Target, a bacterial pectate lyase: MKTVWCAQHDPVSYAPKGARAYALPSRSGNESVGIVTFLMTRSQTTEVKVAVRAAIAWYKKSTVKVANTAYVNRPSGNTNDSYNPIQIKAGSIMWYRFYDLNEDKGIFSDRTGSMFYSIMDIEAERRYGYEWGGNYGTKLFTYSDSVGY

Starting minibinder: MSEEELRELSRDLRDWLRRQYPGAKVDDAEMEEIVDRYRREHGGQENFLVNLIALVVAMFLGRR

Co-folded model of the target and the binder:
């Protein structure tokens, strides 16, 4: 059973596809929140409930959420190319923007089009010009609780 | 899902995307074309509704 959805699909084939060189075919940590929250607004048929519950469970997995971690953009004007936006922060939970299609692993890319498993391995332009992580699951859980899921 | 129900879903989804994501560039004609094509190719399949919603949301939010 699929638990989350690809960030991009080809509108002709409906297969996962990259939107830009740095947005490879992947499972979405961000767009999936939008999908799940919209599904919560629909008639709660078995199909919808199964999909919503599976997605929430996926965001809760210890292999998916990154405990005690926050994504902190490099401050505007800072030129330190050794700055790591993925930082230890007690009590915070981070999710990656993109996950591998098959494994619960965050993935990164830059304008070379190659896939990497560490944000520090991509070119600085995309490392600091894009948000590769965020508190996506926390936002989902807040909404889920508010509507009684 | 009837054609009427699908049109209602399409309208609700467009309205919802615009309210929740004002920066998303939601195009009515493009949405209708995507939904119509998906129904023709995948109508009657298991999880049709969930998969259609996922496709549409990913396409429009992924463009941002």

All structures and binding outcomes here are computer predictions, not measurements.

## L9A and V57M

Mutant L9A/V57M; predicted target binding diminished. The binder's Leu9 rests against the target's Phe38, whereas alanine only grazes it. Met57 keeps valine's contacts with target Gly34 and Ile35, but the binder shifts. Lost hydrophobic cover at Phe38 is a plausible cause, though the replacements are not tested separately. The starting design remains the current lead.

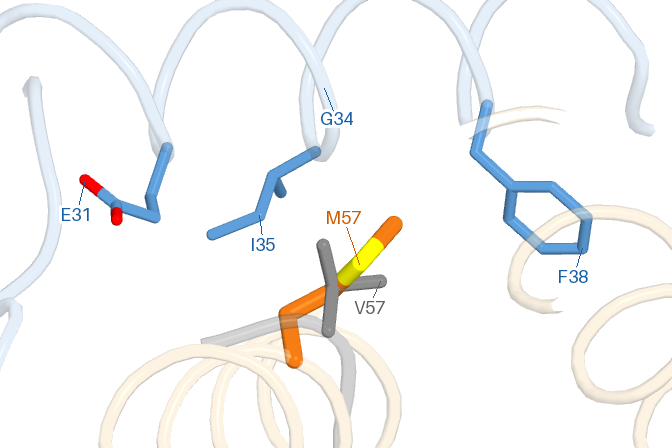
V57M beside target Glu31, Gly34, Ile35 and Phe38, with the old side chain gray, the new one orange and target residues blue. Here and below, any dashes link polar atoms that lie close in one sampled model; the text follows the consensus of the predictions, so the two can differ.

## N47A and G62F

The modelled interface after N47A and G62F is plausibly less stable. Alanine gives up most of Asn47's contact with target Glu47, while Phe62 reaches target Glu31 and Phe98. The binder moves, losing contacts with target Ile35, Thr37 and Leu39, which may outweigh what the new ring adds.

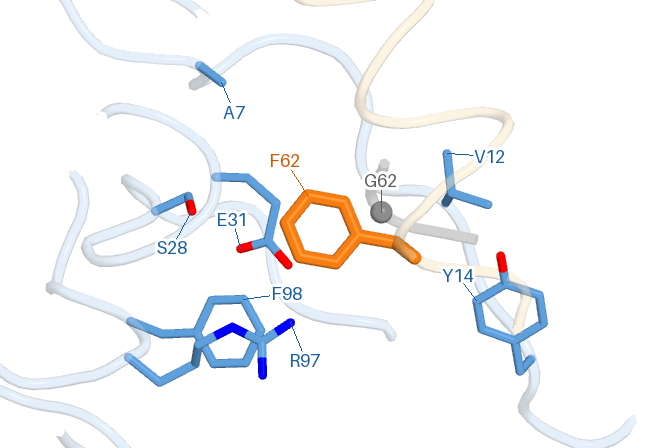
G62F near target Glu31, Arg97 and Phe98.

## W16K

Here W16K sharply lowers predicted binding. The binder's Trp16 lies across target Gly34, Thr37 and Phe38; with lysine, no reliable bound arrangement emerges. Glycine leaves an open patch on a helix that a broad ring can cover, and a flexible, charged chain is probably a poor substitute.

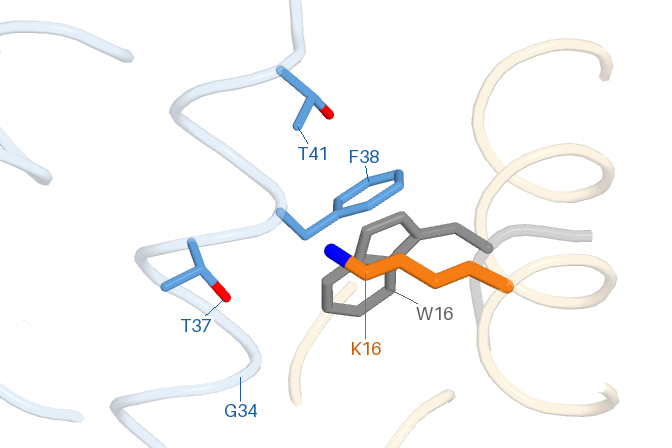
W16K beside target Gly34, Thr37 and Phe38.

## R37E and L61F

When introduced into this binder, R37E and L61F impair predicted binding. Glu37, like the arginine, only brushes target Tyr14. Phe61 meets target Glu31 more fully than leucine does, but the binder shifts and its Trp16 loses target Thr37. That disturbance may cost more than a ring gains against an acidic side chain.

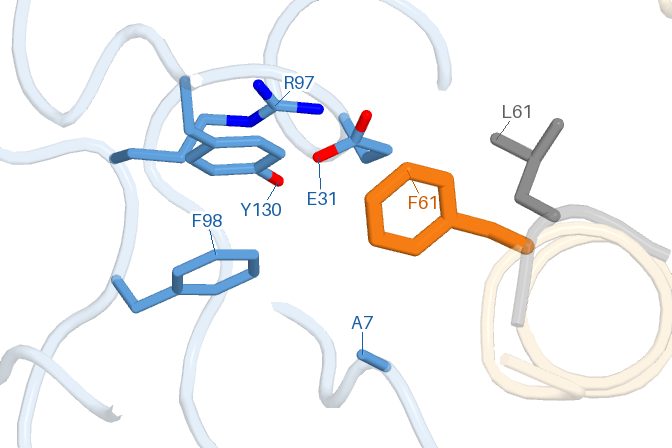
L61F near target Glu31, Arg97 and Phe98, with the old binder superimposed on the new pose.

## L49F

Once it carries L49F, the binder is expected to bind more tightly. Leu49 contributes a backbone hydrogen bond to target Glu47, while phenylalanine lies against target Leu39, Arg42 and Val48. The ring probably fills a largely nonpolar recess that leucine leaves unused. This mutant becomes the current lead.

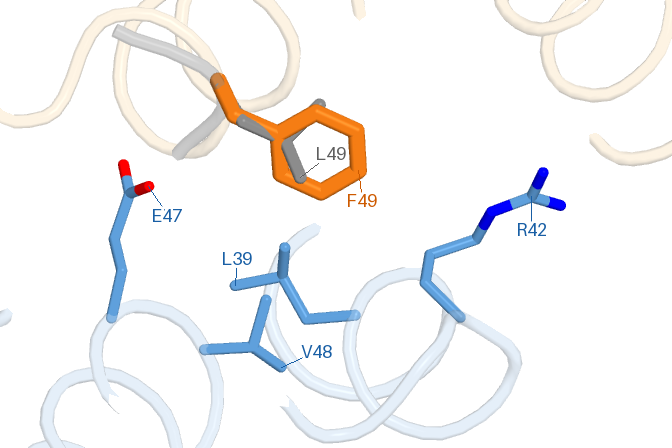
L49F among target Leu39, Arg42, Glu47 and Val48.

## W16F and A58H

Mutant W16F/A58H; predicted target binding roughly preserved. Phe16 covers the same target residues as tryptophan, suggesting that a smaller aromatic ring can serve. Where Ala58 hardly reaches the target, histidine hydrogen-bonds to its Ser28 and the backbone of its Trp5 and Cys6. Binder Val-to-Ala-sized spaces can thus hold more, but new polar bonds must repay the cost of shedding water, and binder Ile53 also loses target Leu39. Neither replacement is kept.

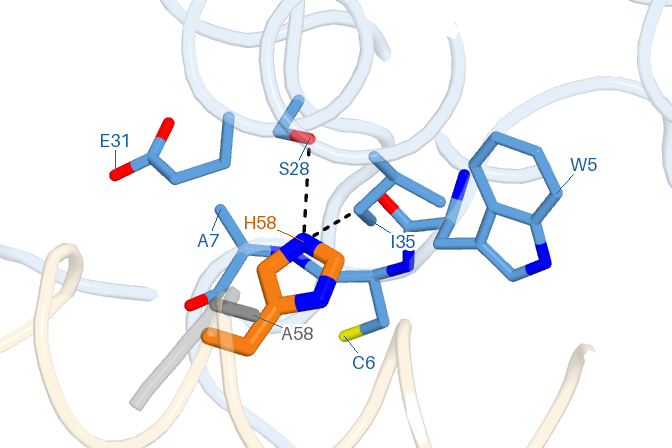
A58H near target Trp5, Cys6, Ser28 and Glu31.

## A54V

The modelled interface after A54V is plausibly less stable. The binder's Ala54 sits against target Trp5 and Ile35, yet the larger valine holds no lasting contact. The binder shifts, losing contacts with target Tyr14, Thr37 and Leu39 and bringing its Arg64 near the like-charged target Arg97. The site appears too tight for a branched side chain.

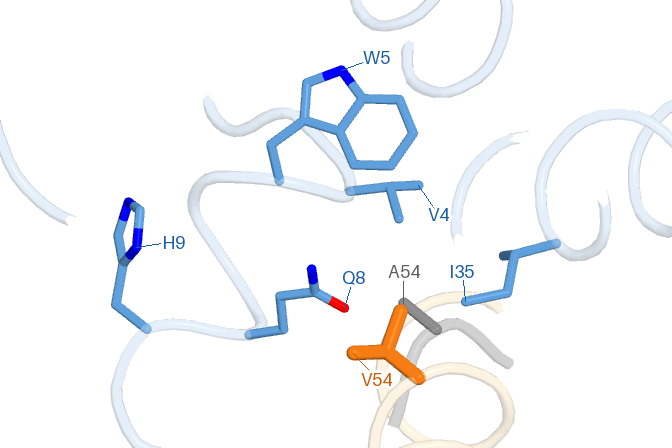
A54V beside target Trp5 and Ile35.

## F49V and I53K

Here F49V and I53K greatly lower predicted binding, leaving no dependable model of the complex. Valine removes the ring that meets target Leu39, Arg42 and Val48. Lysine puts a charge where Ile53 touches target Phe38 and Leu39. Either could disrupt this hydrophobic patch.

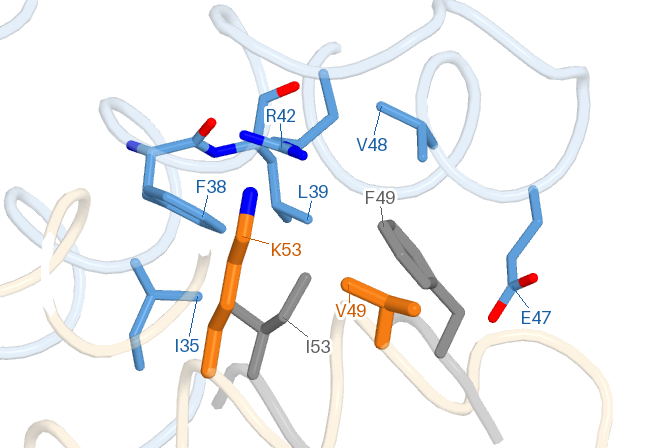
F49V and I53K near target Phe38, Leu39, Arg42 and Val48, with the variant superimposed on the earlier design's pose.

## I34N and F48K

When introduced into the current lead, I34N and F48K severely impair predicted binding. Asn34 loses isoleucine's faint contact with target Tyr14, Lys48 makes a backbone hydrogen bond to target Glu47, and the binder shifts. These small contact changes do not explain the loss; the original hydrophobic residues may instead support the binder's own fold.

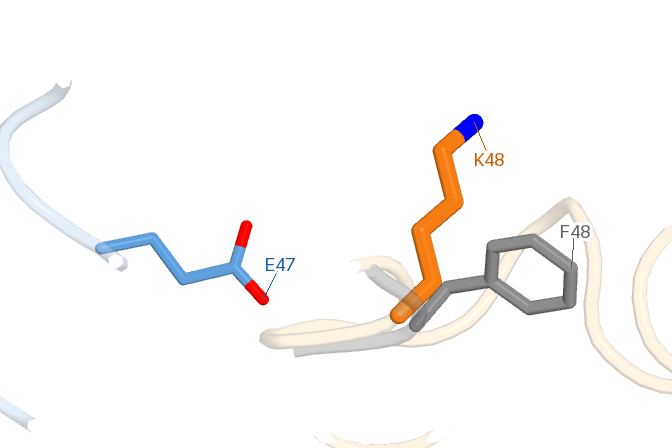
F48K beside target Glu47.

## D12E and I53M

Once it carries D12E and I53M, the binder is expected to bind far more loosely, with no trustworthy pose. Its Asp12 forms a salt bridge with target Arg42, and its Ile53 lies against target Phe38 and Leu39. The replacements preserve charge and hydrophobicity, respectively, so reach and shape seem to matter at one or both positions.

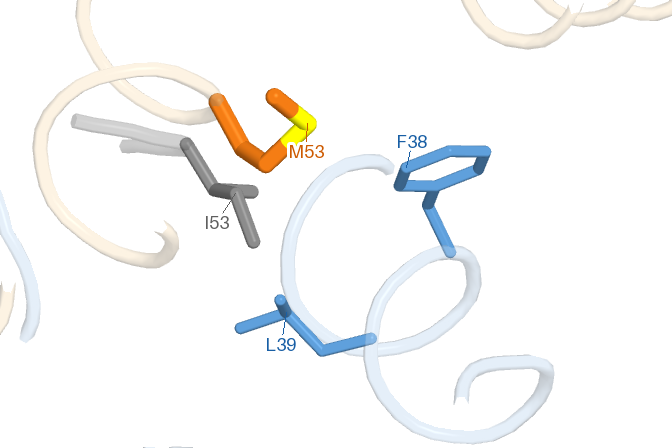
I53M beside target Phe38 and Leu39.

## E30F

Mutant E30F; predicted target binding greatly diminished. The binder's Glu30 touches target Pro16, whereas phenylalanine finds no stable partner. Farther away, binder Trp16 loses target Thr37 and Ile53 loses target Leu39. Glutamate may help seat the binder in a way that a hydrophobic residue cannot, though the contacts do not show how.

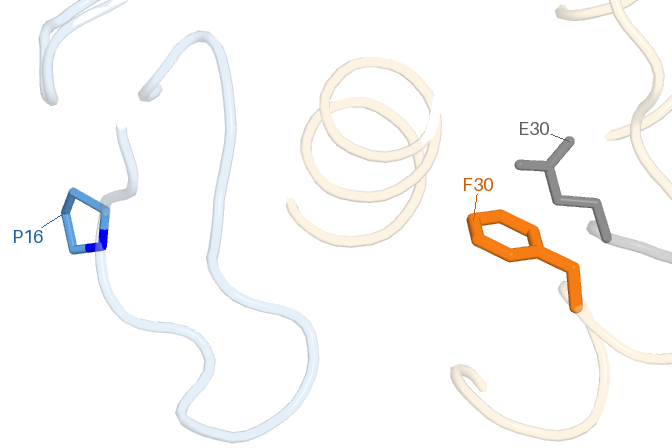
E30F near target Pro16.

## E30I and I53L

The interface after E30I and I53L is predicted to be far less stable, and no convincing complex forms. Losing Glu30, the neighbor of target Pro16, may be enough, as the previous mutant suggests. Leucine also moves the branch point of the side chain facing target Phe38 and Leu39, but its share of the loss is unknown.

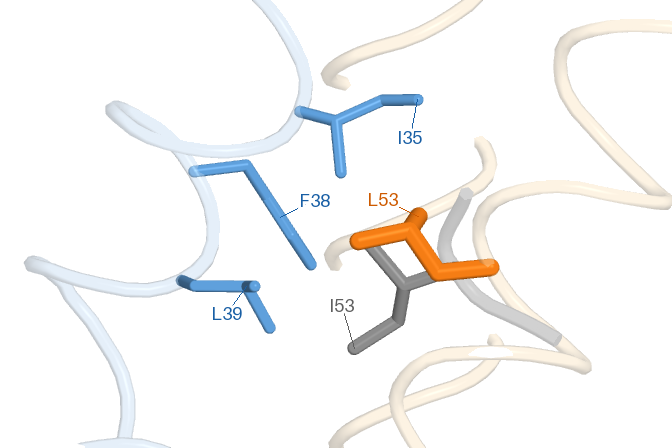
I53L beside target Ile35, Phe38 and Leu39.

## E41V and L61K

Here E41V and L61K lower predicted binding steeply. Val41 loses glutamate's slight contact with target Tyr14. Lys61 forms a salt bridge with target Glu31, which leucine only skims, but also approaches the positive target Arg97. The binder shifts and its Ile53 leaves target Leu39. Repulsion may offset the salt bridge, although E41V could also be responsible.

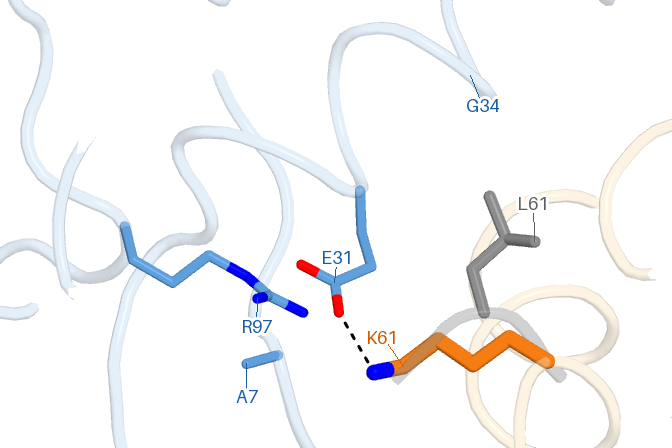
L61K near target Glu31 and Arg97.

## W16V and M59Y

When introduced into the current lead, W16V and M59Y strongly impair predicted binding. Val16 retains target Phe38 but uncovers Gly34 and Thr37. Tyr59 trades methionine's contacts with target Tyr14 and Ala15 for Pro11. Taken with the lysine and phenylalanine mutants, this suggests that binder position 16 needs a ring.

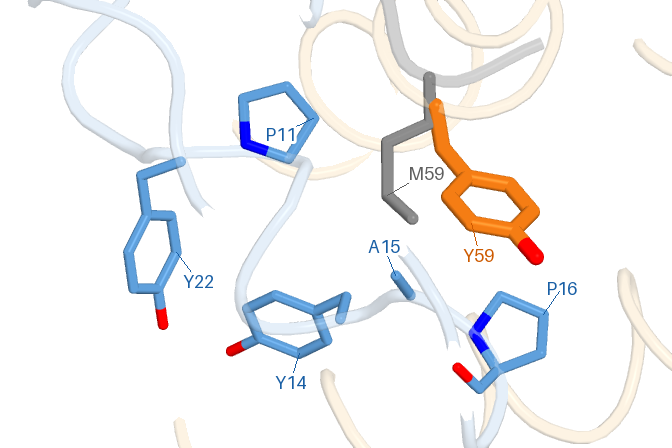
M59Y near target Pro11, Tyr14 and Ala15.

## I53V and A58L

Once it carries I53V and A58L, the binder is expected to bind more tightly. Val53 keeps the contacts with target Phe38 and Leu39 and, unlike lysine, methionine or leucine, shares isoleucine's branching next to the backbone. Leu58 extends beyond alanine's reach to target Asp10, Glu31 and Ile35. Filling that space may account for the gain, though neither replacement is isolated. Both enter the current lead.

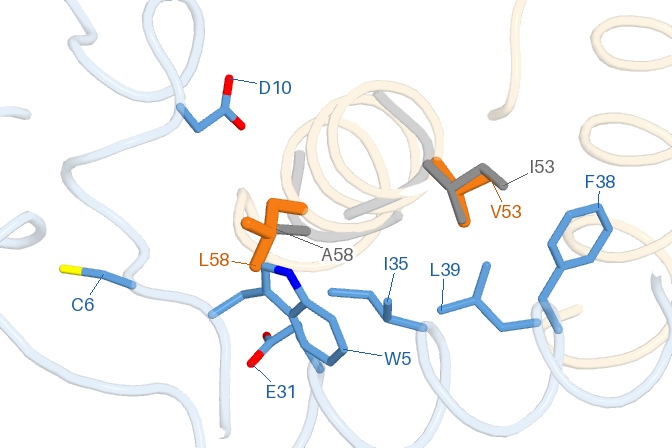
A58L and I53V near target Asp10, Glu31, Ile35, Phe38 and Leu39.

## L55F and M59W

Mutant L55F/M59W; predicted target binding enhanced. In the current lead, Leu55 touches target Asp10 and Met59 has no consistent partner. Phe55 gives up the Asp10 contact, while Trp59 settles against target Pro16. Aromatic faces pair well with proline rings, which may explain the gain, although Phe55 could help indirectly. Both replacements are kept.

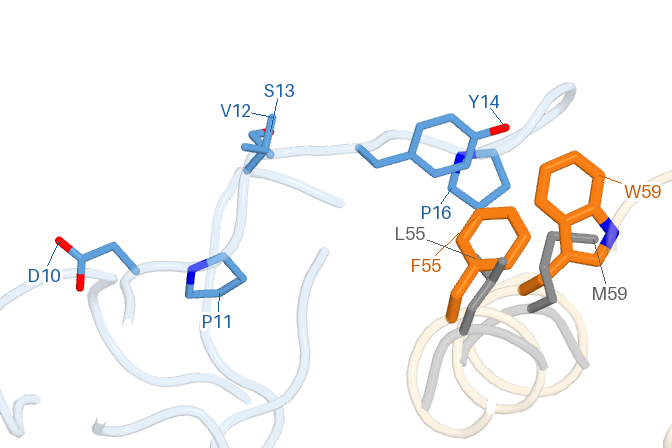
M59W and L55F near target Asp10, Tyr14 and Pro16.

## What the target favors

The best design combines L49F, I53V, L55F, A58L and M59W. Its interface is modelled with confidence, and it is predicted to bind far better than the starting design.

Final sequence: MSEEELRELSRDLRDWLRRQYPGAKVDDAEMEEIVDRYRREHGGQENFFVNLVAFVVLWFLGRR

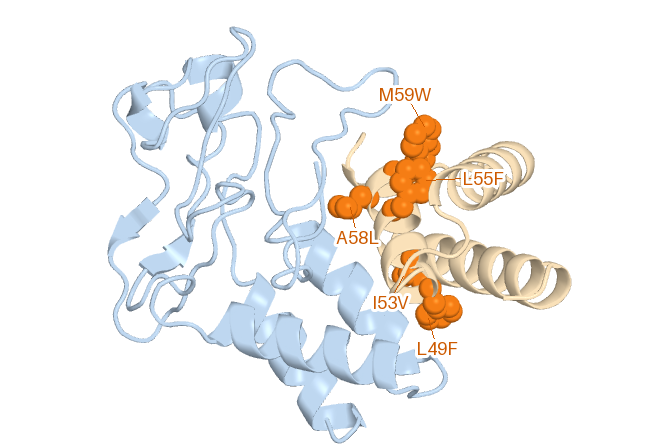
The final complex, with the target pale blue, the binder pale orange and side chains that differ from the start as orange spheres.

The predictions favor close hydrophobic cover of the target helix bearing Gly34, Ile35, Phe38 and Leu39. On the binder, that means leucines at 9 and 13, an aromatic ring at 16, phenylalanine at 49, a compact branched residue at 53 and a small alanine at 54. Val50 and Val57 complete the surface, while Asp12 pairs with target Arg42 and the backbone at 49 and 50 hydrogen-bonds to target Glu47. Leu58 against target Glu31 and Ile35, and Trp59 against target Pro16, extend the interface, though each arrives with a second replacement.

The predictions disfavor lysine at binder position 16, extra bulk at 54 and a hydrophobic residue at 30. Evidence from paired replacements also argues against valine at 16 or 49, lysine, methionine or leucine at 53, polar residues at 34 and 48, and a positive charge near target Arg97. New contacts at the rim tend not to pay when the binder slips from target Thr37 or Leu39.